Changes to a minibinder for a Streptomyces NIPSNAP family protein

The target was a NIPSNAP family containing protein from Streptomyces.

Target sequence: MLYLGYTFEATEYAHGHLDDFWLWMEKREPWFYQDLEMVRCTMWHVETRDSALHINHYVEFDDEQALAEYRTAIAEKSADPSWEERRLQQDVWYRIIARSIHYSPPVALGFQGRG

Starting binder sequence: SNLVINIILNEAYLLLEELMDGDYKGEDYVEDVVQKAIDELQKYGKDNPEAVKEAIEEVREAGEFAIKMAKKRKELREKLLKKLQEEYGIDFKQ

This is the structural model for those sequences.
Amino acid sequence: MLYLGYTFEATEYAHGHLDDFWLWMEKREPWFYQDLEMVRCTMWHVETRDSALHINHYVEFDDEQALAEYRTAIAEKSADPSWEERRLQQDVWYRIIARSIHYSPPVALGFQGRG
Amino acid sequence: SNLVINIILNEAYLLLEELMDGDYKGEDYVEDVVQKAIDELQKYGKDNPEAVKEAIEEVREAGEFAIKMAKKRKELREKLLKKLQEEYGIDFKQ
């Protein structure tokens, strides 16, 4: 498995409009990931640090080929001004402050309760 | 091994994707990212010279694409951020 990781920091506007922010996020995800069949699933974790709301977001892929297909698909979507205009709305609500890539270990790790 | 090659490529992609998301740092930065990836591929990918050759071609192509996309996005972003700033009363500096 491969994971693209993002850390989002909520804007000052988002902090003043938290209910609207979470409603916007709920609508954004199905739109962003529609037709992206190479994405296995996503994960979202919320934390508070530096007096600001932070969100850790991960996109899971089966392998390097799926990640390469994702990069191509996003590049193609980004060439469409309508799609890019809607994507850019995120700047009202958050900015990306970190990016990462993670790899599954080459051995079976991941404890499951009741083993 | 292919794992080391993939790690080097993916680290270069992260930097290039950051550039395409609106933090355009110029062609010199892209050339530095690409050259560093090439140097690391040649240093750490010696066990698989054909895969290194293909990866070097891939990272050069990714760099060229990143420049083209960053310029296209810059033009579009300038128009759209102004619209959003007026609508929401927000300053989208850098």
């Amino acid at each position: 498995m491969l994971y693209l990781g993002y850390t989002f920091e909520a804007t000052e506007y988002a902090h003043g409009h938290l209910d609207d922010f979470w409603l916007w996020m709920e609508k954004r995800e199905p739109w962003f990931y529609q037709d992206l069949e190479m994405v296995r699933c996503t994960m979202w974790h919320v934390e508070t640090r530096d007096s600001a709301l932070h969100i850790n977001h991960y996109v899971e892929f089966d392998d390097e080929q799926a990640l390469a297909e994702y990069r191509t698909a996003i590049a193609e979507k980004s060439a469409d001004p309508s799609w890019e205009e809607r994507r850019l709305q995120q700047d009202v609500w958050y900015r990306i402050i970190a990016r990462s890539i993670h790899y599954s270990p080459p051995v079976a790790l991941g404890f499951q309760g009741r083993g | 091994s292919n794992l080391v090659i993939n790690i080097i490529l993916n680290e270069a992609y992260l930097l290039l994707e950051e550039l395409m998301d609106g933090d355009y740092k110029g062609e010199d930065y892209v050339e530095d990212v690409v050259q560093k990836a090439i140097d690391e591929l040649q240093k750490y990918g010696k066990d698989n010279p054909e895969a290194v050759k293909e990866a070097i071609e891939e990272v050069r192509e990714a760099g060229e694409f990143a420049i083209k996309m960053a310029k296209k996005r810059k033009e579009l972003r300038e128009k759209l951020l102004k619209k959003l700033q007026e609508e929401y009363g927000i300053d989208f500096k850098q």

All structures and binding effects here are predictions, and experiments might show something different.

Round 1 changed binder Ile90 to Phe. The isoleucine, in the loop after helix 3, lay against target Tyr13 and Val92. The change was predicted to be neutral, so the starting design remained the running best. Phe90 touched only target Tyr13, and binder Leu84 lost contact with target Gln89. The larger ring apparently offered no net advantage.

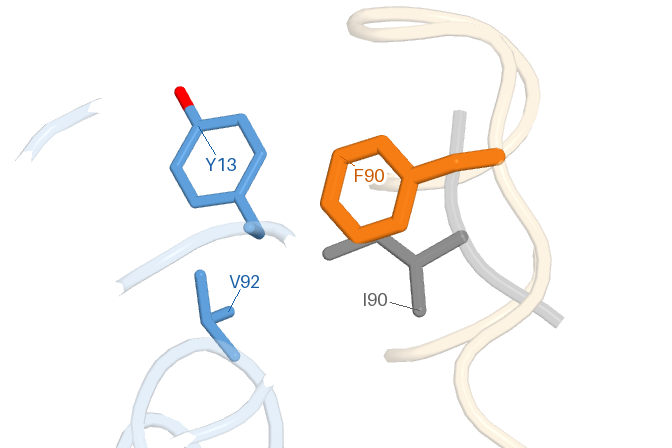
Binder Ile90 to Phe beside target Tyr13 and Val92, with the old side chain gray, the new one orange and target residues blue. Only one of the repeated predictions is pictured each time, with dashes for its possible hydrogen bonds; only those that persist from model to model count as bonds in the text.

In round 2, binder Ile7, which rested on target Tyr103 from helix 1, was changed to Phe. The modelled interaction stayed about as strong, and the change was not kept. Phe7 met the same tyrosine, while binder Leu84 again left target Gln89. Either hydrophobic side chain seemed able to cover the tyrosine ring.

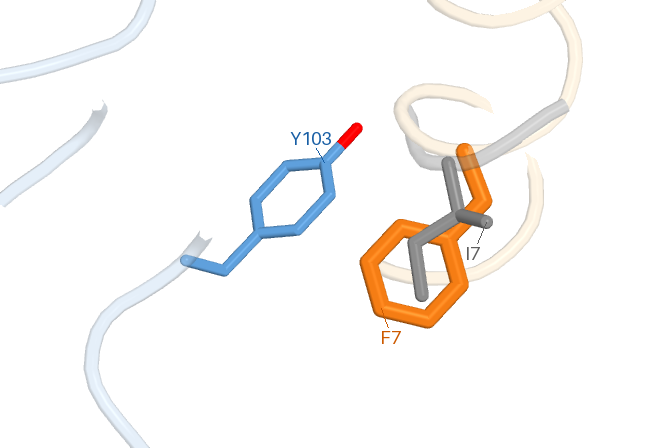
Binder Ile7 to Phe, with target Tyr103.

Round 3 changed binder Ile90 to Val, shortening the side chain that touched target Tyr13 and Val92. Predicted binding was essentially unchanged, and Ile90 stayed. Val90 reached target Tyr13 but not Val92, suggesting that this position's contact with Val92 was dispensable.

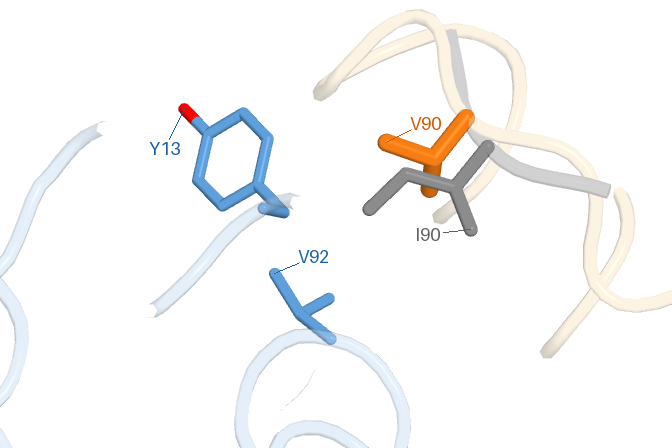
Binder Ile90 to Val, with target Tyr13 and Val92.

Round 4 changed binder Asn10 to Glu in helix 1. The asparagine hydrogen-bonded to target Glu64, Arg71 and Tyr103 and lay against Ile101. The modelled interaction got far weaker, and the change was dropped. Glu10 formed a salt bridge with target Arg71 and still touched Ile101, but the bonds to Glu64 and Tyr103 were gone. An amide can both donate and accept hydrogen bonds, whereas a carboxylate only accepts, which probably suited this site poorly. Target Glu64 may also have repelled the new charge.

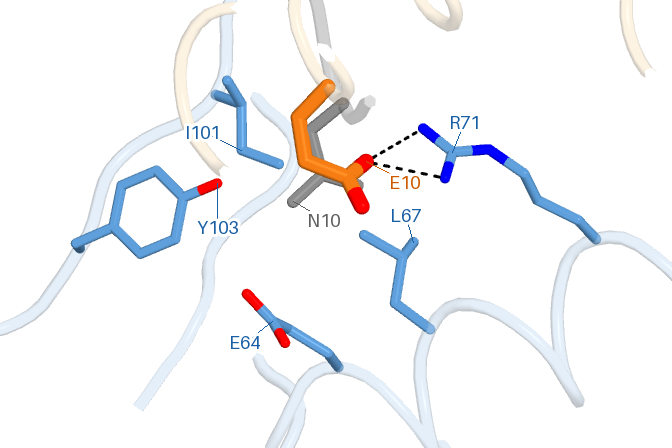
Binder Asn10 to Glu among target Glu64, Leu67, Arg71, Ile101 and Tyr103.

In round 5, binder Asn6, a helix 1 residue touching target Glu64, was changed to Trp. This design was expected to be a weaker binder and was set aside. Trp6 spread over target Leu2, Glu64, Ile101 and Tyr103. However, binder Ile7 lost target Tyr103, and binder Asn10 lost its hydrogen bonds to target Glu64 and Tyr103. The bulky indole likely displaced interactions worth more than those it added.

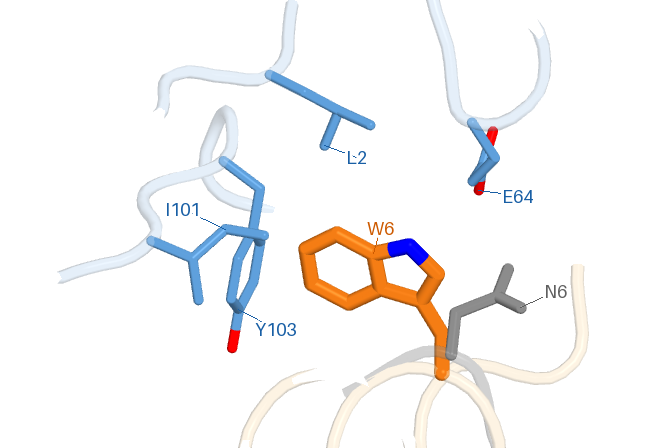
Binder Asn6 to Trp, with target Leu2, Glu64, Ile101 and Tyr103.

Round 6 changed binder Tyr88 to Phe in helix 3, where the ring sat against target Tyr13 and Val92. The predicted effect was neutral, leaving the running best as it was. Phe88 kept both partners, although binder Leu84 parted from target Gln89. The hydroxyl thus appeared to contribute little.

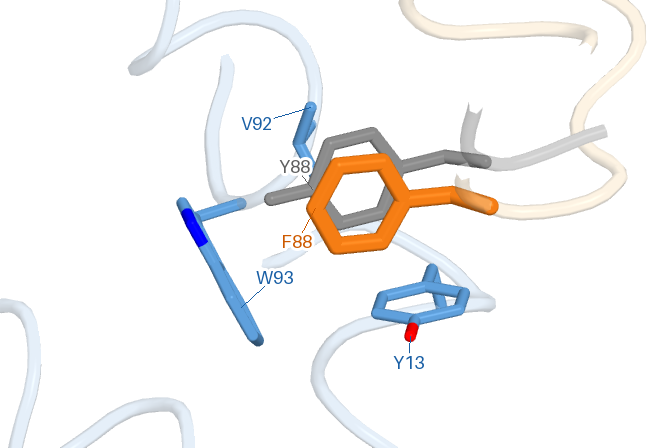
Binder Tyr88 to Phe near target Tyr13, Val92 and Trp93.

Round 7 combined binder Glu17 to Tyr, Arg73 to Asn and Leu80 to Tyr. In helix 1, Glu17 formed a salt bridge with target Arg71. In helix 3, Arg73 hydrogen-bonded to target Ser78 and paired with Glu84, close to the like charge of Arg87, while Leu80 lay on target Glu85 and Leu88. The set was predicted to be deleterious and was discarded. Tyr17 touched target Arg71 without pairing charges, and Asn73 only grazed target Ser78 and Glu84. Tyr80 kept the leucine's partners, and binder Met20 gained contact with target Ala75. The lost salt bridges were a plausible cause, though no single change could be blamed.

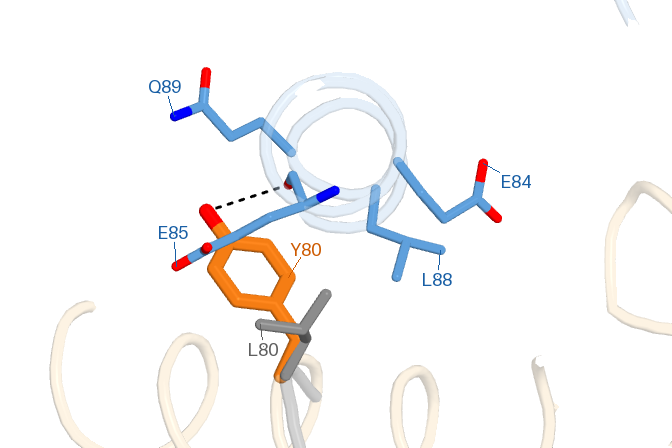
Binder Leu80 to Tyr, with target Glu84, Glu85, Leu88 and Gln89.

Round 8 changed binder Asn6 to His, Ile7 to Leu and, in helix 3, Leu84 to Phe. The old residues touched target Glu64, Tyr103 and Gln89, respectively. The design was expected to bind about as well as the running best and was not adopted. His6 and Leu7 retained their partners, Phe84 reached target Leu88, Gln89 and Val92, and binder Tyr88 gained a hydrogen bond to target Gln89. The contacts did not explain why these additions brought no benefit.

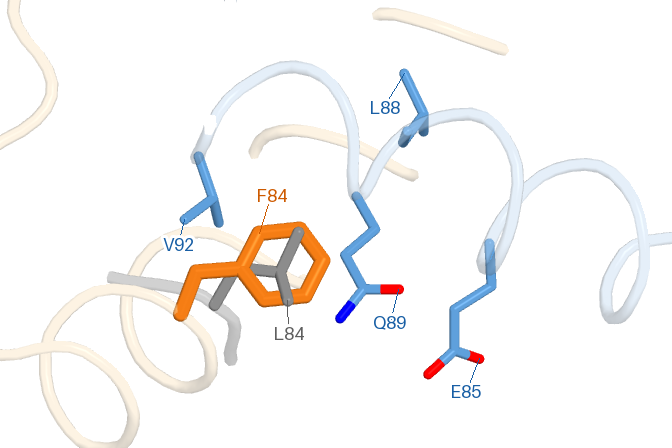
Binder Leu84 to Phe beside target Glu85, Leu88, Gln89 and Val92.

In round 9, the binder changes were Leu14 to Ile, Glu17 to Asp and Phe65 to Met. Leu14, in helix 1, rested on the target strand at Ser100 and Ile101, Glu17 paired with target Arg71, and Phe65, in helix 3, covered target Ala75. The modelled interaction got weaker, so none was retained. Ile14 touched target Arg99 and Ser100 but not Ile101. Asp17 kept the salt bridge and also met target Arg99, which binder Glu18 no longer touched, while Met65 had no lasting partner. Poorer hydrophobic packing may have been responsible, but the shorter acid could also have contributed.

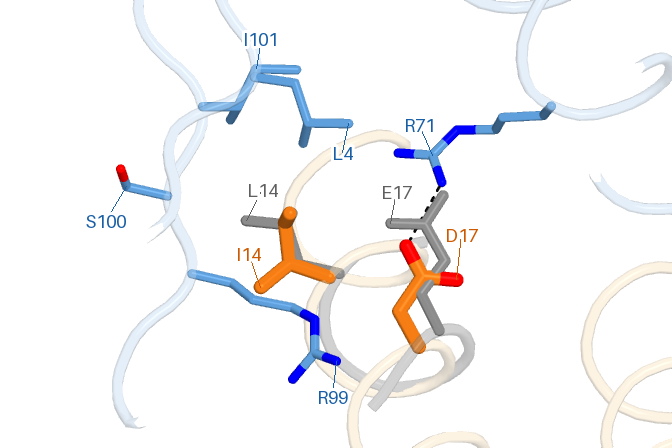
Binder Leu14 to Ile and Glu17 to Asp, with target Leu4, Arg71, Arg99, Ser100 and Ile101.

Round 10 changed only binder Glu17, the salt-bridge partner of target Arg71, to Met. This was predicted to be strongly deleterious, and Glu17 stayed. Met17 lay against target Leu4 instead. The cost probably came from depriving the arginine of its opposite charge, a loss that the tyrosine in round 7 had also caused.

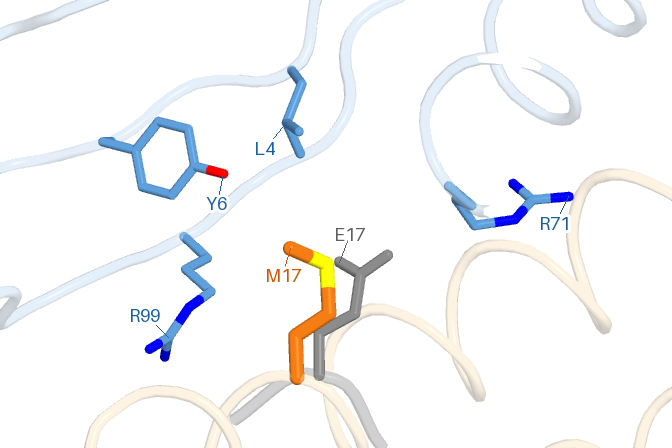
Binder Glu17 to Met among target Leu4, Tyr6, Arg71 and Arg99.

Round 11 changed binder Ile90 to Trp, at the loop position touching target Tyr13 and Val92. The modelled interaction was of similar strength, and the starting design remained the running best. Trp90 contacted only target Val92. Binder Tyr88 gained a backbone hydrogen bond to target Tyr13 and a contact with target Trp93, while binder Glu18 lost target Arg99. With Phe, Val and Trp all tolerated, position 90 seemed insensitive to the size of its hydrophobic side chain.

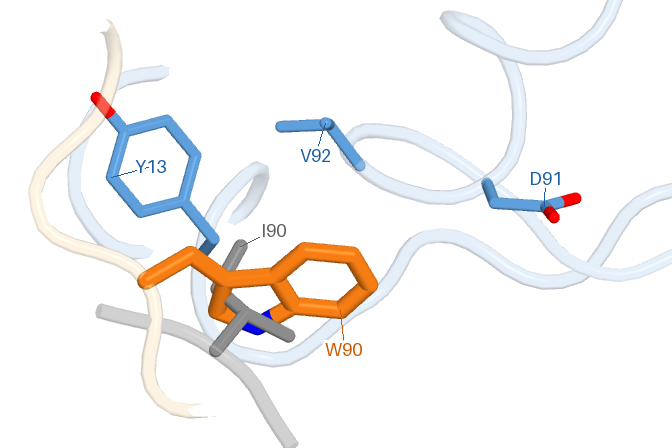
Binder Ile90 to Trp, with target Tyr13, Asp91 and Val92.

In round 12, binder Leu81, which lay against target Asp91 from helix 3, was changed to His. The change was predicted to be beneficial, and this design became the running best. His81 kept the contact and added a hydrogen bond to target Asp91, although binder Leu84 lost target Gln89. Leucine offers a carboxylate no polar partner, so supplying a hydrogen-bond donor was the likely source of the gain.

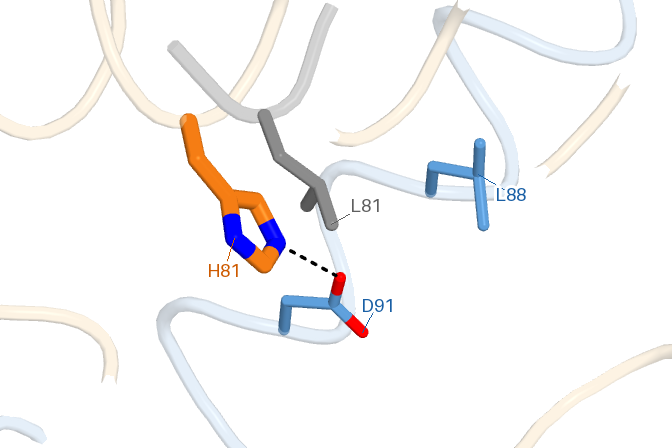
Binder Leu81 to His, with target Leu88 and Asp91.

Round 13 changed binder Tyr13 to Ser, Glu17 to Met and Leu80 to Ser in the His81 design. From helix 1, binder Tyr13 lay along target Arg71 and Glu17 paired with it, while Leu80 touched target Glu85 and Leu88. The result was expected to be a far weaker binder and was dropped. Ser13 hydrogen-bonded to target Arg71, Met17 touched target Leu4 and Arg71, and Ser80 kept only target Leu88. Binder Asn10, Asp21 and Met69 lost their links to target Arg71, Arg87 and Ser78, respectively. Given round 10, Met17 could account for much of the loss, leaving the serines' share unknown.

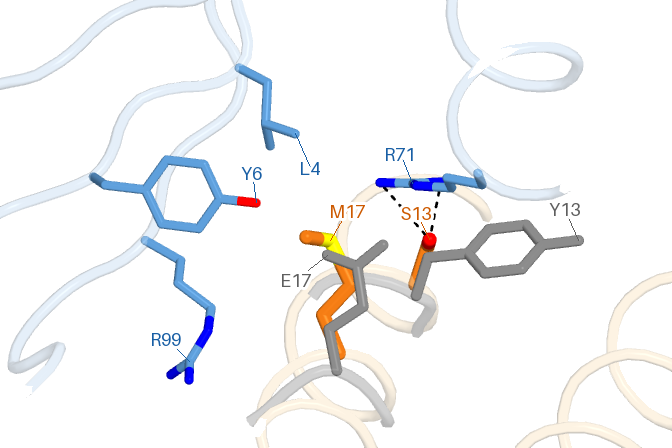
Binder Glu17 to Met and Tyr13 to Ser, with target Leu4, Tyr6, Arg71 and Arg99.

Round 14 combined binder Glu18 to Ser in helix 1, Tyr29 to Thr in a loop and Lys83 to Arg in helix 3. In the running best, Glu18 only brushed target Arg99, Lys83 only brushed target Glu85, and Tyr29 had no persistent contact with the target. The modelled interaction got stronger, and all three changes were carried forward with His81. Arg83 formed a salt bridge with target Glu85, whereas Ser18 remained marginal and Thr29 found no partner. Binder Asp23 newly touched target Ile96 and paired with target Arg99. The added salt bridges plausibly helped, but none of the changes was tested alone.

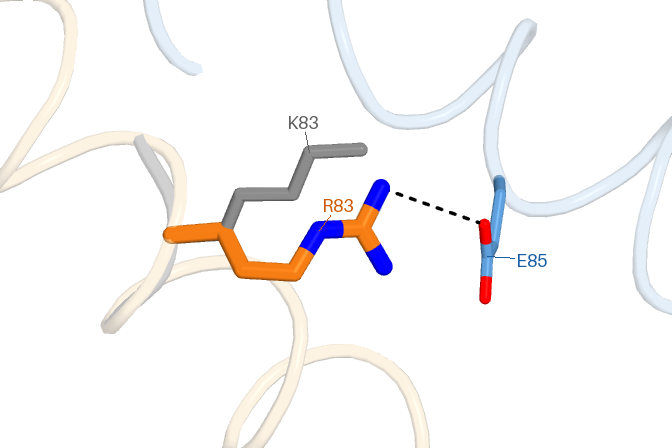
Binder Lys83 to Arg, with target Glu85.

Round 15 changed binder Leu14 to Glu, Asp21 to Tyr and Phe65 to Leu. Leu14 lay on target Ser100 and Ile101, Asp21 in helix 1 formed salt bridges with target Arg87 and Arg99, and Phe65 covered target Ala75. Predicted to be strongly deleterious, the set was not kept. Glu14 paired with target Arg71 and still touched Ile101, Tyr21 rested against its two arginines without balancing their charge, and Leu65 made no stable contact. The lost charge pairs and reduced packing probably outweighed the new salt bridge, though their effects could not be separated.

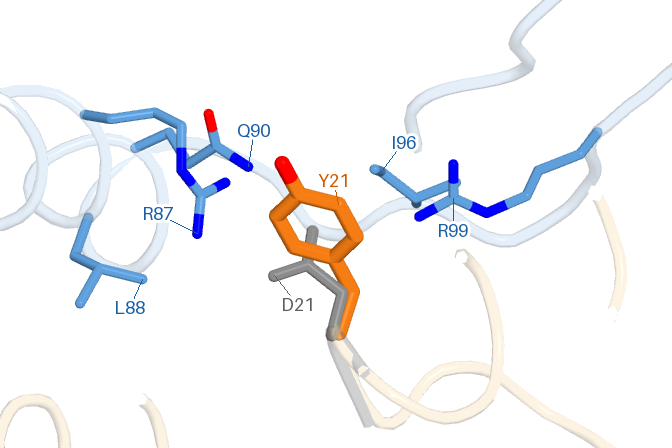
Binder Asp21 to Tyr among target Arg87, Leu88, Gln90, Ile96 and Arg99.

In round 16, the binder changes were Ile7 to Tyr, Tyr13 to Glu and Phe65 to Tyr. The old residues touched target Tyr103, Arg71 and Ala75, respectively. Together the changes were predicted to be neutral, and the running best stood. Each new residue kept its predecessor's partner, with Glu13 touching target Arg71 but forming no salt bridge. Binder Arg73 lost its packing against target Glu84. The largely preserved contacts may explain why so little changed.

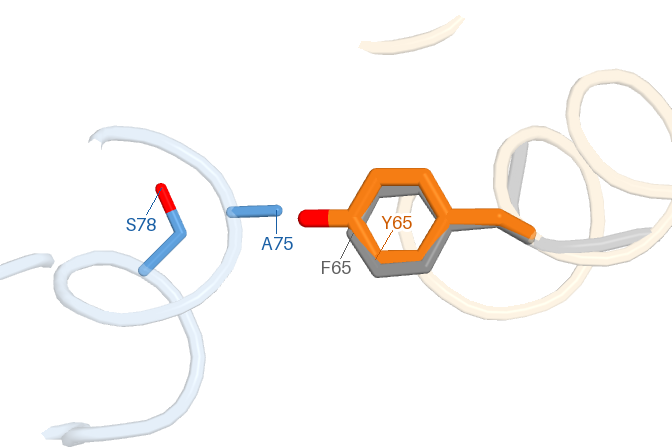
Binder Phe65 to Tyr, with target Ala75 and Ser78.

The best design overall came from round 14 and carried Glu18 to Ser, Tyr29 to Thr, Leu81 to His and Lys83 to Arg. It was expected to be a far stronger binder than the starting design, and its interface was predicted with confidence.

Final binder sequence: SNLVINIILNEAYLLLESLMDGDYKGEDTVEDVVQKAIDELQKYGKDNPEAVKEAIEEVREAGEFAIKMAKKRKELREKLHKRLQEEYGIDFKQ

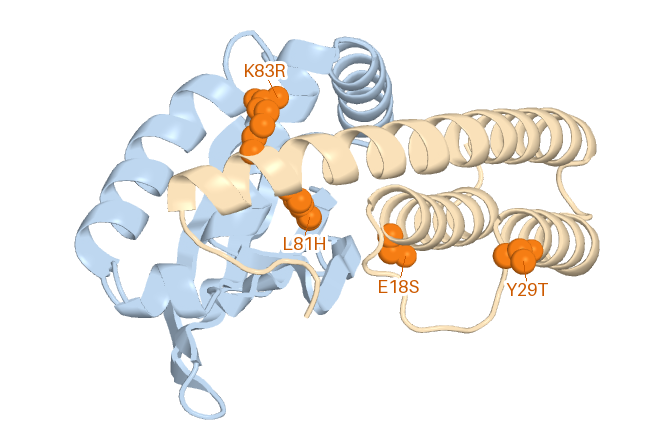
The whole final complex, with the target pale blue, the binder pale orange and side chains that differ from the start as orange spheres.

The predictions favored a binder that gave the target's charged and polar side chains complementary partners. On binder helix 1, this meant an amide at position 10 to bond with target Glu64, Arg71 and Tyr103, and an acid at 17 facing target Arg71. On helix 3, it meant histidine at 81 to hydrogen-bond with target Asp91. Single changes supported each of these. Grouped changes gave less certain support for binder Asp21 facing target Arg87 and Arg99, binder Asp23 near target Arg99, and binder Arg73 and Arg83 facing target Glu84 and Glu85.

Packing positions allowed more variety. Binder positions 7, 84, 88 and 90 accepted other hydrophobic or aromatic side chains with no predicted gain, while leucine at 14 and an aromatic ring at 65 appeared worth keeping, though only on evidence from grouped changes. The predictions disfavored replacing salt-bridging residues with uncharged ones, putting glutamate at binder position 10, and placing a side chain as bulky as tryptophan at position 6, where extra contacts came at the expense of neighboring hydrogen bonds.